# Interface mutations in a minibinder against Alphabaculovirus dUTP diphosphatase

The starting design was a largely helical, 93-residue minibinder modelled against strands and loops of Alphabaculovirus dUTP diphosphatase.

Target sequence: MTIKMNTLKFTKSPNGYTPRMATAGAAGYDLYTPVDFIIKPGRQIIIDTEVSIQLPEGTYAQIASRSGNAVKYEVVVLAGVIDNDYRGSIKVLLRNLGKKNRQFQRGDRIAQLIINNYYKFSWEQVDELCDTDRGEQGFGSTGQ

Starting binder: GFYEYFDVEAEFIRRIKGEPDEFLKRLREAKMSERARKRLVKKAEKAIKDYEKLKAKGLSEEELDKFLQDALLEILAGGAAQSFLDFMLSLPQ

The predicted pose of the binder on its target:
């Protein structure tokens, strides 16, 4: 059975890029820079993606570093959380942790956007937690 | 050409050290949701109060900078971070 994919409403300027999932099943959608820029070592920059989103009820978003770029280029995202009611254009705050200038061109991927559900729980204190049945179900013992 | 960067950390530290009352006034007046404003004003007020207390105790400039860096990270880790970045970008140079 197939359920139609949820729709995320968004707007963008003509220079903005539509966020795209890098691969099927990926955790996030790539965010792109609409401008060329350079970050000197130890410095920060705010990039306006010129994209705005309308998050579905019961969700929030996070802006995260792209793992390969963070490791290879030593550029990380600071400030990640986008509240459900935020309607401004998405800003990406980047910091260069490395020793070299890092240059990006318009259309480069600078971050990823992750949409999360959230749940609320009442907390119940108990004396012990239920055991997990790791060996009894046969295939649950993966070492095989 | 290259796009000139905006260093939010440096700007936050400069504003808190030099013009904390003006910073709060502008933050209270900034366009954002009331929930974001309330959260950010509360955090900024606390950061300023704690900064002044630490300065009065004689902490070094390096220690004061570290405190303000941590205070900024706390703001940026929260849900109002985008509104805070919008606000910081709106400040006159």
């Amino acid at each position: 059975m197939t359920i139609k994919m949820n729709t995320l409403k968004f707007t963008k300027s003509p220079n903005g890029y539509t966020p795209r999932m890098a691969t099927a099943g990926a955790a996030g959608y790539d965010l792109y820079t609409p401008v060329d820029f350079i970050i000197k070592p130890g410095r920060q920059i705010i990039i306006d993606t010129e994209v705005s989103i309308q998050l579905p009820e019961g969700t929030y978003a996070q802006i995260a570093s792209r793992s390969g770029n963070a490791v290879k280029y030593e550029v990380v995202v600071l400030a990640g959380v986008i509240d459900n009611d935020y309607r401004g254009s998405i800003k990406v705050l980047l910091r260069n942790l490395g020793k070299k200038n890092r240059q990006f061109q318009r259309g480069d991927r600078i971050a990823q956007l992750i949409i999360n559900n959230y749940y609320k729980f009442s907390w119940e204190q108990v004396d012990e937690l239920c055991d997990t049945d790791r060996g009894e179900q046969g295939f649950g013992s993966t070492g095989q | 050409g290259f796009y000139e960067y905006f260093d939010v950390e440096a700007e936050f530290i400069r504003r808190i050290k030099g013009e904390p009352d003006e910073f709060l006034k502008r933050l209270r007046e900034a366009k954002m949701s009331e929930r974001a404003r309330k959260r950010l004003v509360k955090k900024a007020e606390k950061a300023i109060k704690d900064y002044e207390k630490l300065k009065a105790k004689g902490l070094s400039e390096e220690e004061l900078d570290k405190f303000l860096q941590d205070a900024l990270l706390e703001i940026l880790a929260g849900g109002a971070a985008q509104s805070f970045l919008d606000f910081m970008l709106s400040l006159p140079q």

The binder's N-terminal segment lay along target Arg43 to Ile46, its fourth helix met target Ala79 and Leu93, and its fifth reached target Tyr86 and Lys91. All structures and binding outcomes were computed rather than measured. Below, residues belong to the binder unless labelled as the target's.

## The helical face and N-terminal edge

Trial 1 put phenylalanine in place of both Leu76 and Gln82, and aspartate in place of Ser83. Leu76 had contacted target Ala79 and Leu93, and the others target Tyr86. The combination was predicted to be damaging. The binder shifted, Phe76 made no lasting contact, and Phe82 lacked glutamine's hydrogen bond to the target Lys91 backbone, suggesting poorly accommodated rings.

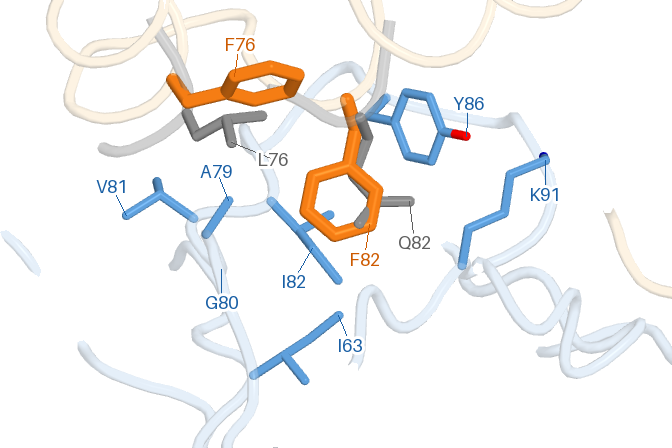
Phenylalanine in place of Leu76 and Gln82 near target Ala79, Tyr86 and Lys91, with old side chains gray, new ones orange and target residues blue. Throughout, dashed lines are the polar contacts of just the one model drawn; only those that persist from model to model count as bonds in the text.

Trial 2 introduced asparagine in place of Phe2, aspartate in place of Tyr5 and glutamate in place of Asp7, which had touched target Ile38, Ile45 and Arg43, respectively. These mutations were predicted to be tolerated, but were not kept. New hydrogen bonds to target Glu50 and Gln44 may have offset the lost aromatic packing.

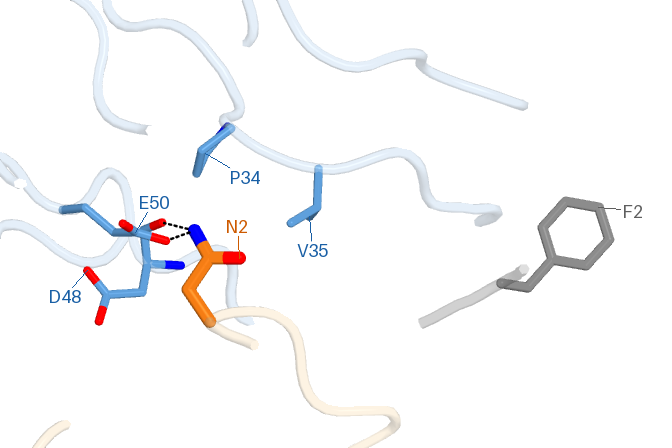
Asparagine in place of Phe2 near target Pro34 and Glu50, with the old binder overlaid on the new pose.

Trial 3 put arginine in place of Ala77 and tyrosine in place of Ser83, which had grazed target Val81 and Tyr86, respectively. Predicted to be advantageous, the pair gave the new running best. Tyr83 packed against target Tyr86 and hydrogen-bonded to target Asp85, plausibly exploiting both ring and hydroxyl. Ser33 and the Ala80 backbone gained hydrogen bonds to target Asp85 and Asp83, respectively.

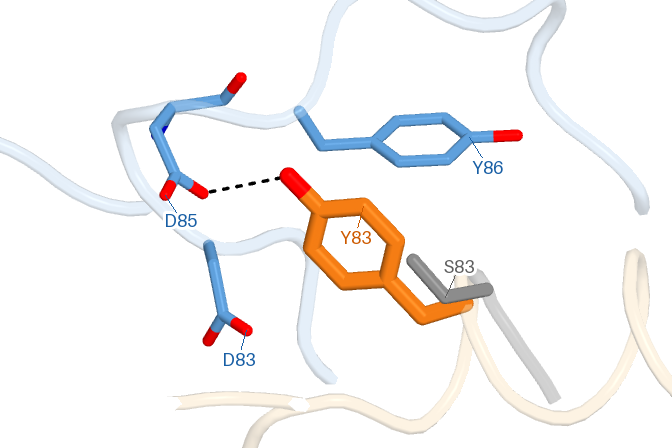
Tyrosine in place of Ser83 beside target Asp83, Asp85 and Tyr86.

## Around target Arg43 and Tyr86

Trial 4 placed lysine in place of Glu4, and glutamate in place of Asp7 and Asp86. Only Asp86 had been closely engaged, with target Tyr86 and Lys91. The set was predicted to be damaging. Glu86 kept the salt bridge but lost target Tyr86, perhaps because its extra length misplaced the carboxylate.

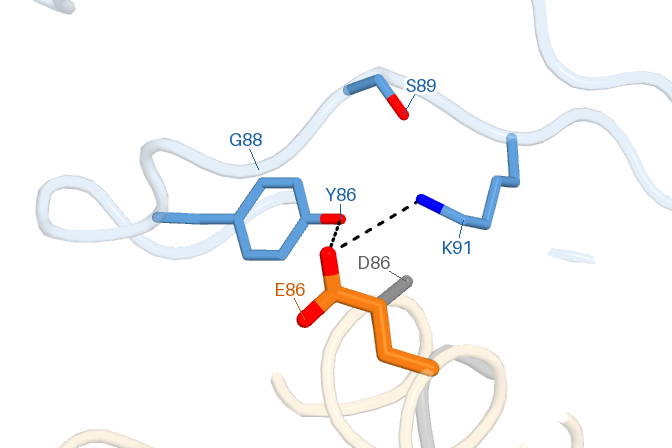
Glutamate in place of Asp86 near target Tyr86 and Lys91.

Trial 5 tested valine in place of Glu4, serine in place of Glu9 and isoleucine in place of Gln82. Glu9 had paired with target Arg95, and Gln82 with the target Lys91 backbone. The predicted effect was severely damaging. No reliable binding arrangement emerged, so contacts could not reveal why.

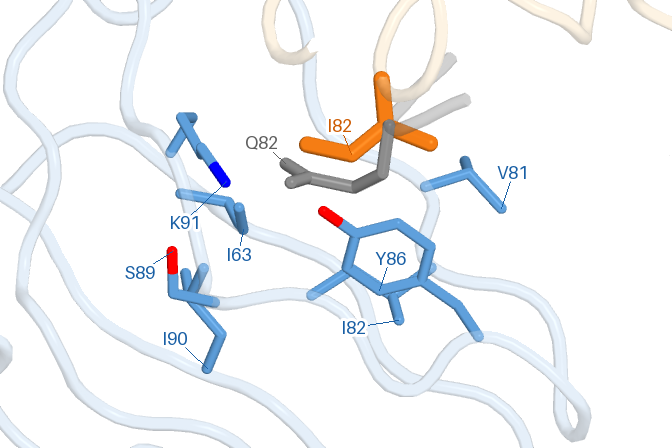
Isoleucine in place of Gln82, with target Ile82, Tyr86 and Lys91.

Trial 6 combined glutamate in place of Asp7, aspartate in place of Glu9 and phenylalanine in place of Leu76. Glu9 had engaged target Gln44 and Arg95, and Leu76 target Ala79 and Leu93. This was predicted to be damaging. Glu7 formed a salt bridge with target Arg43, but the shorter Asp9 apparently could not reach target Arg95, and Phe76 lost target Ala79.

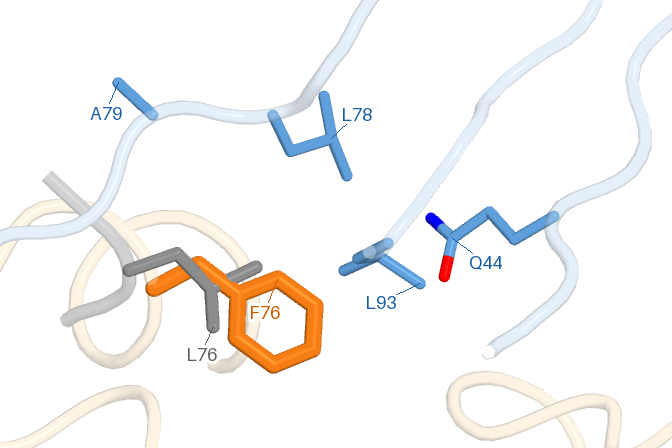
Phenylalanine in place of Leu76 near target Ala79 and Leu93.

Trial 7 put lysine in place of Asp7, alanine in place of Val8 and serine in place of Gln82, previously beside target Arg43, Leu93 and Tyr86, respectively. Together they were predicted to be strongly damaging. The binder moved, Ala8 lost target Leu93, and Ser82 retained only target Tyr86. Reduced packing and a positive charge near target Arg43 may have contributed.

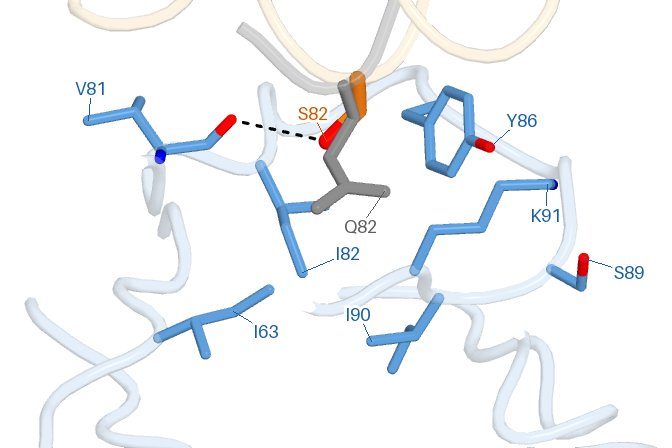
Serine in place of Gln82 near target Ile82, Tyr86 and Lys91.

Trial 8 introduced asparagine in place of Gly1, proline in place of Asp7 and arginine in place of Tyr83. Only Tyr83 had made substantial contact, with target Asp85 and Tyr86. A damaging effect was predicted. Arg83 kept both partners and added a salt bridge, but Ser33 and Ala80 lost their hydrogen bonds to the target. Proline may also have strained the first helix.

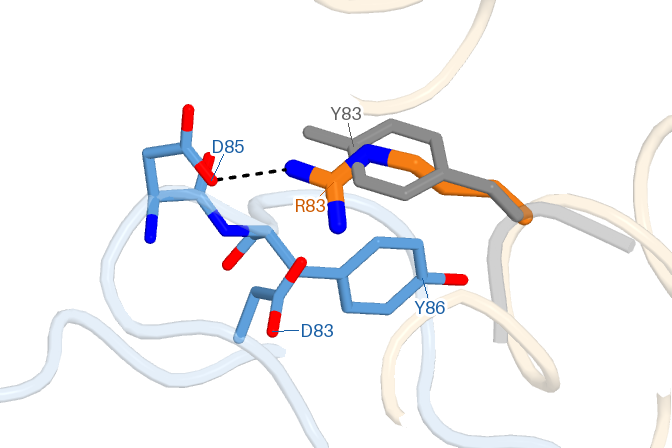
Arginine in place of Tyr83 beside target Asp85 and Tyr86.

Trial 9 put glycine in place of Phe2, glutamate in place of Phe6 and alanine in place of Gln82. Phe2 had by then lacked a stable partner, Phe6 had touched target Ile46, and Gln82 target Ile82, Tyr86 and Lys91. The mutations were predicted to be advantageous and were carried forward. The binder repositioned, pairing the backbones of Tyr3 and Tyr5 with target Ile46 and Gln44. Glu6 formed a salt bridge with target Arg43, while Ala82 rested against target Tyr86. The backbone pairing plausibly outweighed the lost contacts, although no single mutation could be credited.

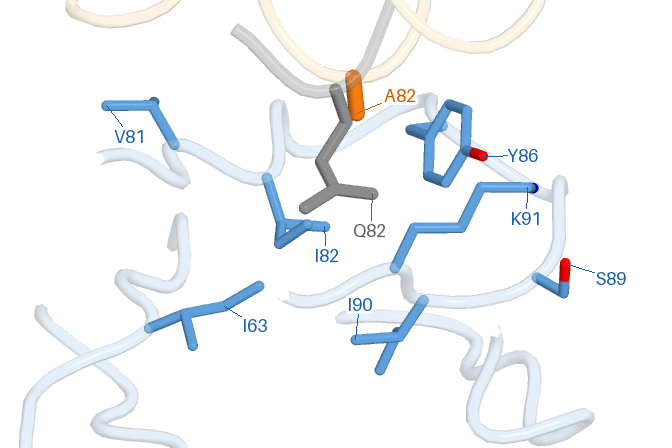
Alanine in place of Gln82 near target Ile82, Tyr86 and Lys91.

## The target's strand edge and acidic loop

Trial 10 tested tryptophan in place of Tyr5, isoleucine in place of Leu76 and tyrosine in place of Ala80. Tyr5 had contacted target Gln44, Ile46 and Leu93, Leu76 had brushed target Ala79, and Ala80 had bonded to target Asp83. The set was predicted to be highly damaging. These contacts largely persisted, leaving the result unexplained.

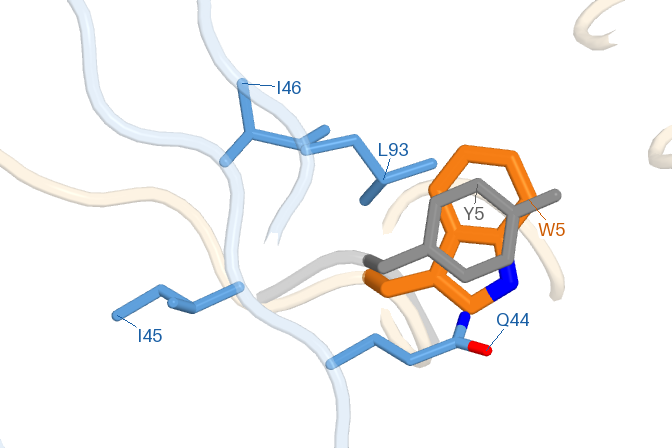
Tryptophan in place of Tyr5 near target Gln44, Ile46 and Leu93.

Trial 11 put threonine in place of Gly1, which had lightly touched target Val35, and glutamate in place of Tyr83, the partner of target Asp85 and Tyr86. The pair was predicted to be damaging. Glu83 lost tyrosine's hydrogen bonds and brought negative charge near target Asp83 and Asp85, probably causing repulsion.

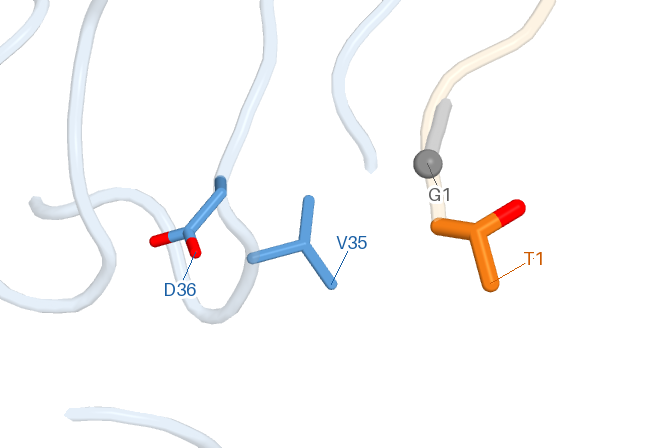
Threonine in place of Gly1 near target Val35 and Asp36.

Trial 12 combined leucine in place of Arg77, lysine in place of Gly79 and histidine in place of Ala80. Arg77 had hydrogen-bonded to the target Leu78 backbone, and the others had adjoined target Asp83. The predicted effect was strongly damaging. Leu77 offered only packing, Lys79 found no partner, and His80 exchanged the backbone bond for a side-chain one. Larger residues may have distorted this binder loop.

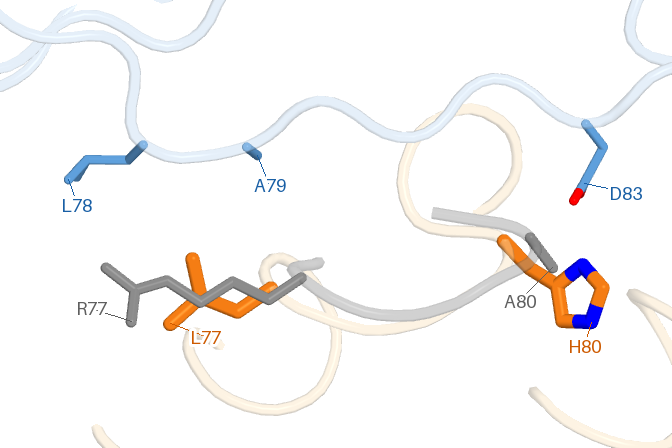
Leucine in place of Arg77 and histidine in place of Ala80 near target Leu78 and Asp83.

Trial 13 introduced histidine in place of Tyr5, phenylalanine in place of Leu76 and valine in place of Ala80, previously next to target Gln44, Ala79 and Asp83, respectively. This was predicted to be severely damaging. Phe76 gained packing, but the binder shifted and lost its strand pairing, the Glu6 salt bridge and the bond to target Asp83, which likely mattered more.

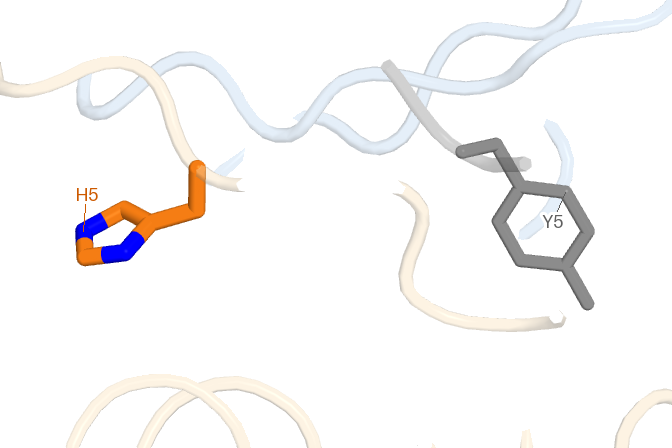
Histidine in place of Tyr5, with the old binder overlaid on the new pose and no target residue close enough to draw.

## The interface rim and outer surface

Trial 14 put aspartate in place of Glu4, lysine in place of Arg26 and alanine in place of Pro92. Only Glu4 had made even light contact, with target Arg43 and Gln44. The mutations were predicted to be advantageous and entered the running best. The new residues remained peripheral, but Leu89 gained packing against target Ile46. Removing proline may have steadied the fifth helix, though that change was not isolated.

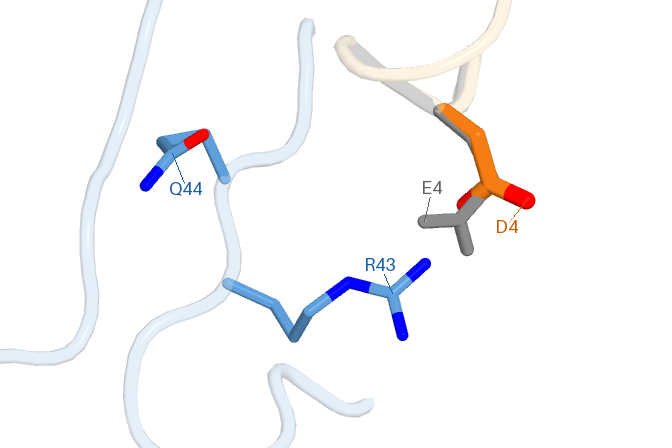
Aspartate in place of Glu4 near target Arg43 and Gln44.

Trial 15 tested glutamate in place of Arg28 and alanine in place of Leu54, neither of which had engaged the target. The pair was predicted to be tolerated, leaving the running best unchanged. The replacements also lacked stable contacts, consistent with the neutral result.

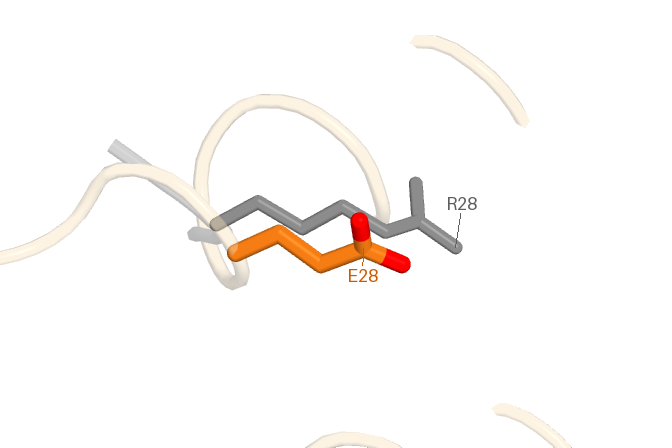
Glutamate in place of Arg28, with no target residue close enough to draw.

Trial 16 put glutamate in place of both Leu73 and Ala81. Leu73 had skimmed target Leu78, Ala79 and Leu93, and Ala81 target Val81. The change was predicted to be damaging. Glu81 hydrogen-bonded to the target Val81 backbone, but Glu73 disengaged, and Tyr5 and Arg77 lost contacts. Added charge probably suited this hydrophobic patch poorly.

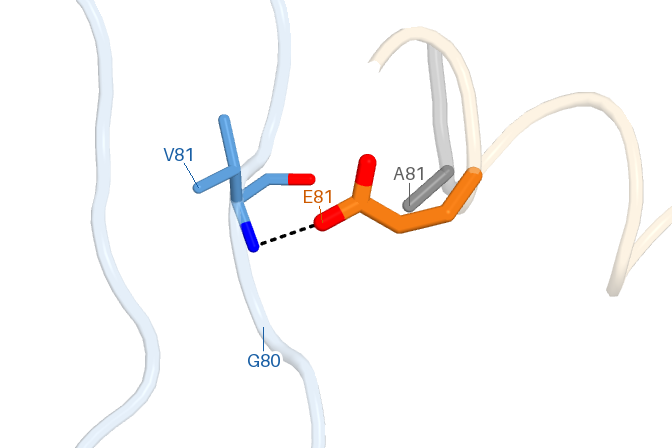
Glutamate in place of Ala81 near target Gly80 and Val81.

## The complete interface

The best design came from trial 14, retained the mutations of trials 3 and 9, and was predicted to be far better than the start, with a confidently modelled interface.

Final binder: GGYDYEDVEAEFIRRIKGEPDEFLKKLREAKMSERARKRLVKKAEKAIKDYEKLKAKGLSEEELDKFLQDALLEILRGGAAAYFLDFMLSLAQ

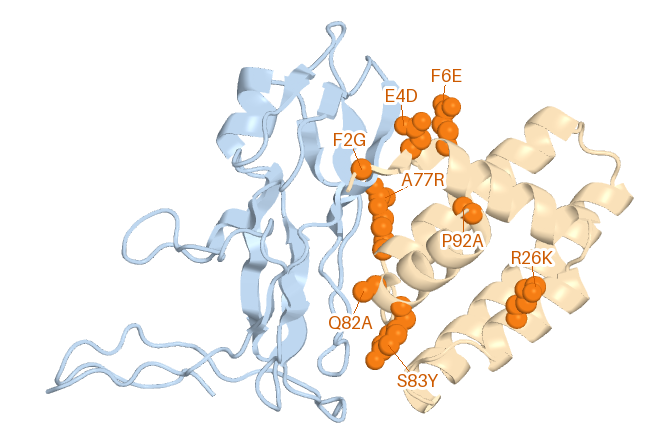
The final complex, with the target pale blue, the binder pale orange and side chains that differ from the start as orange spheres.

Along the target's strand, the predictions favored backbone pairing and aromatic packing from Tyr3 and Tyr5, plus an acidic residue at binder position 6 facing target Arg43. At the target's loops, they favored arginine at 77 to bond with the backbone, alanine at 80 and 82, a hydrogen-bonding aromatic at 83, and the Ser33 hydroxyl beside target Asp85. The short acidic Asp86 linked target Tyr86 and Lys91, while hydrophobic Leu85 and Leu89 covered target Ile46.

The predictions disfavored acidic residues at binder position 83, paired glutamates at 73 and 81, larger side chains at 79 and 80, and phenylalanine or isoleucine at 76 or 82. Small size at 82 was no guarantee, since serine appeared in a strongly damaging set. Because every trial combined mutations, these individual preferences remain inferences.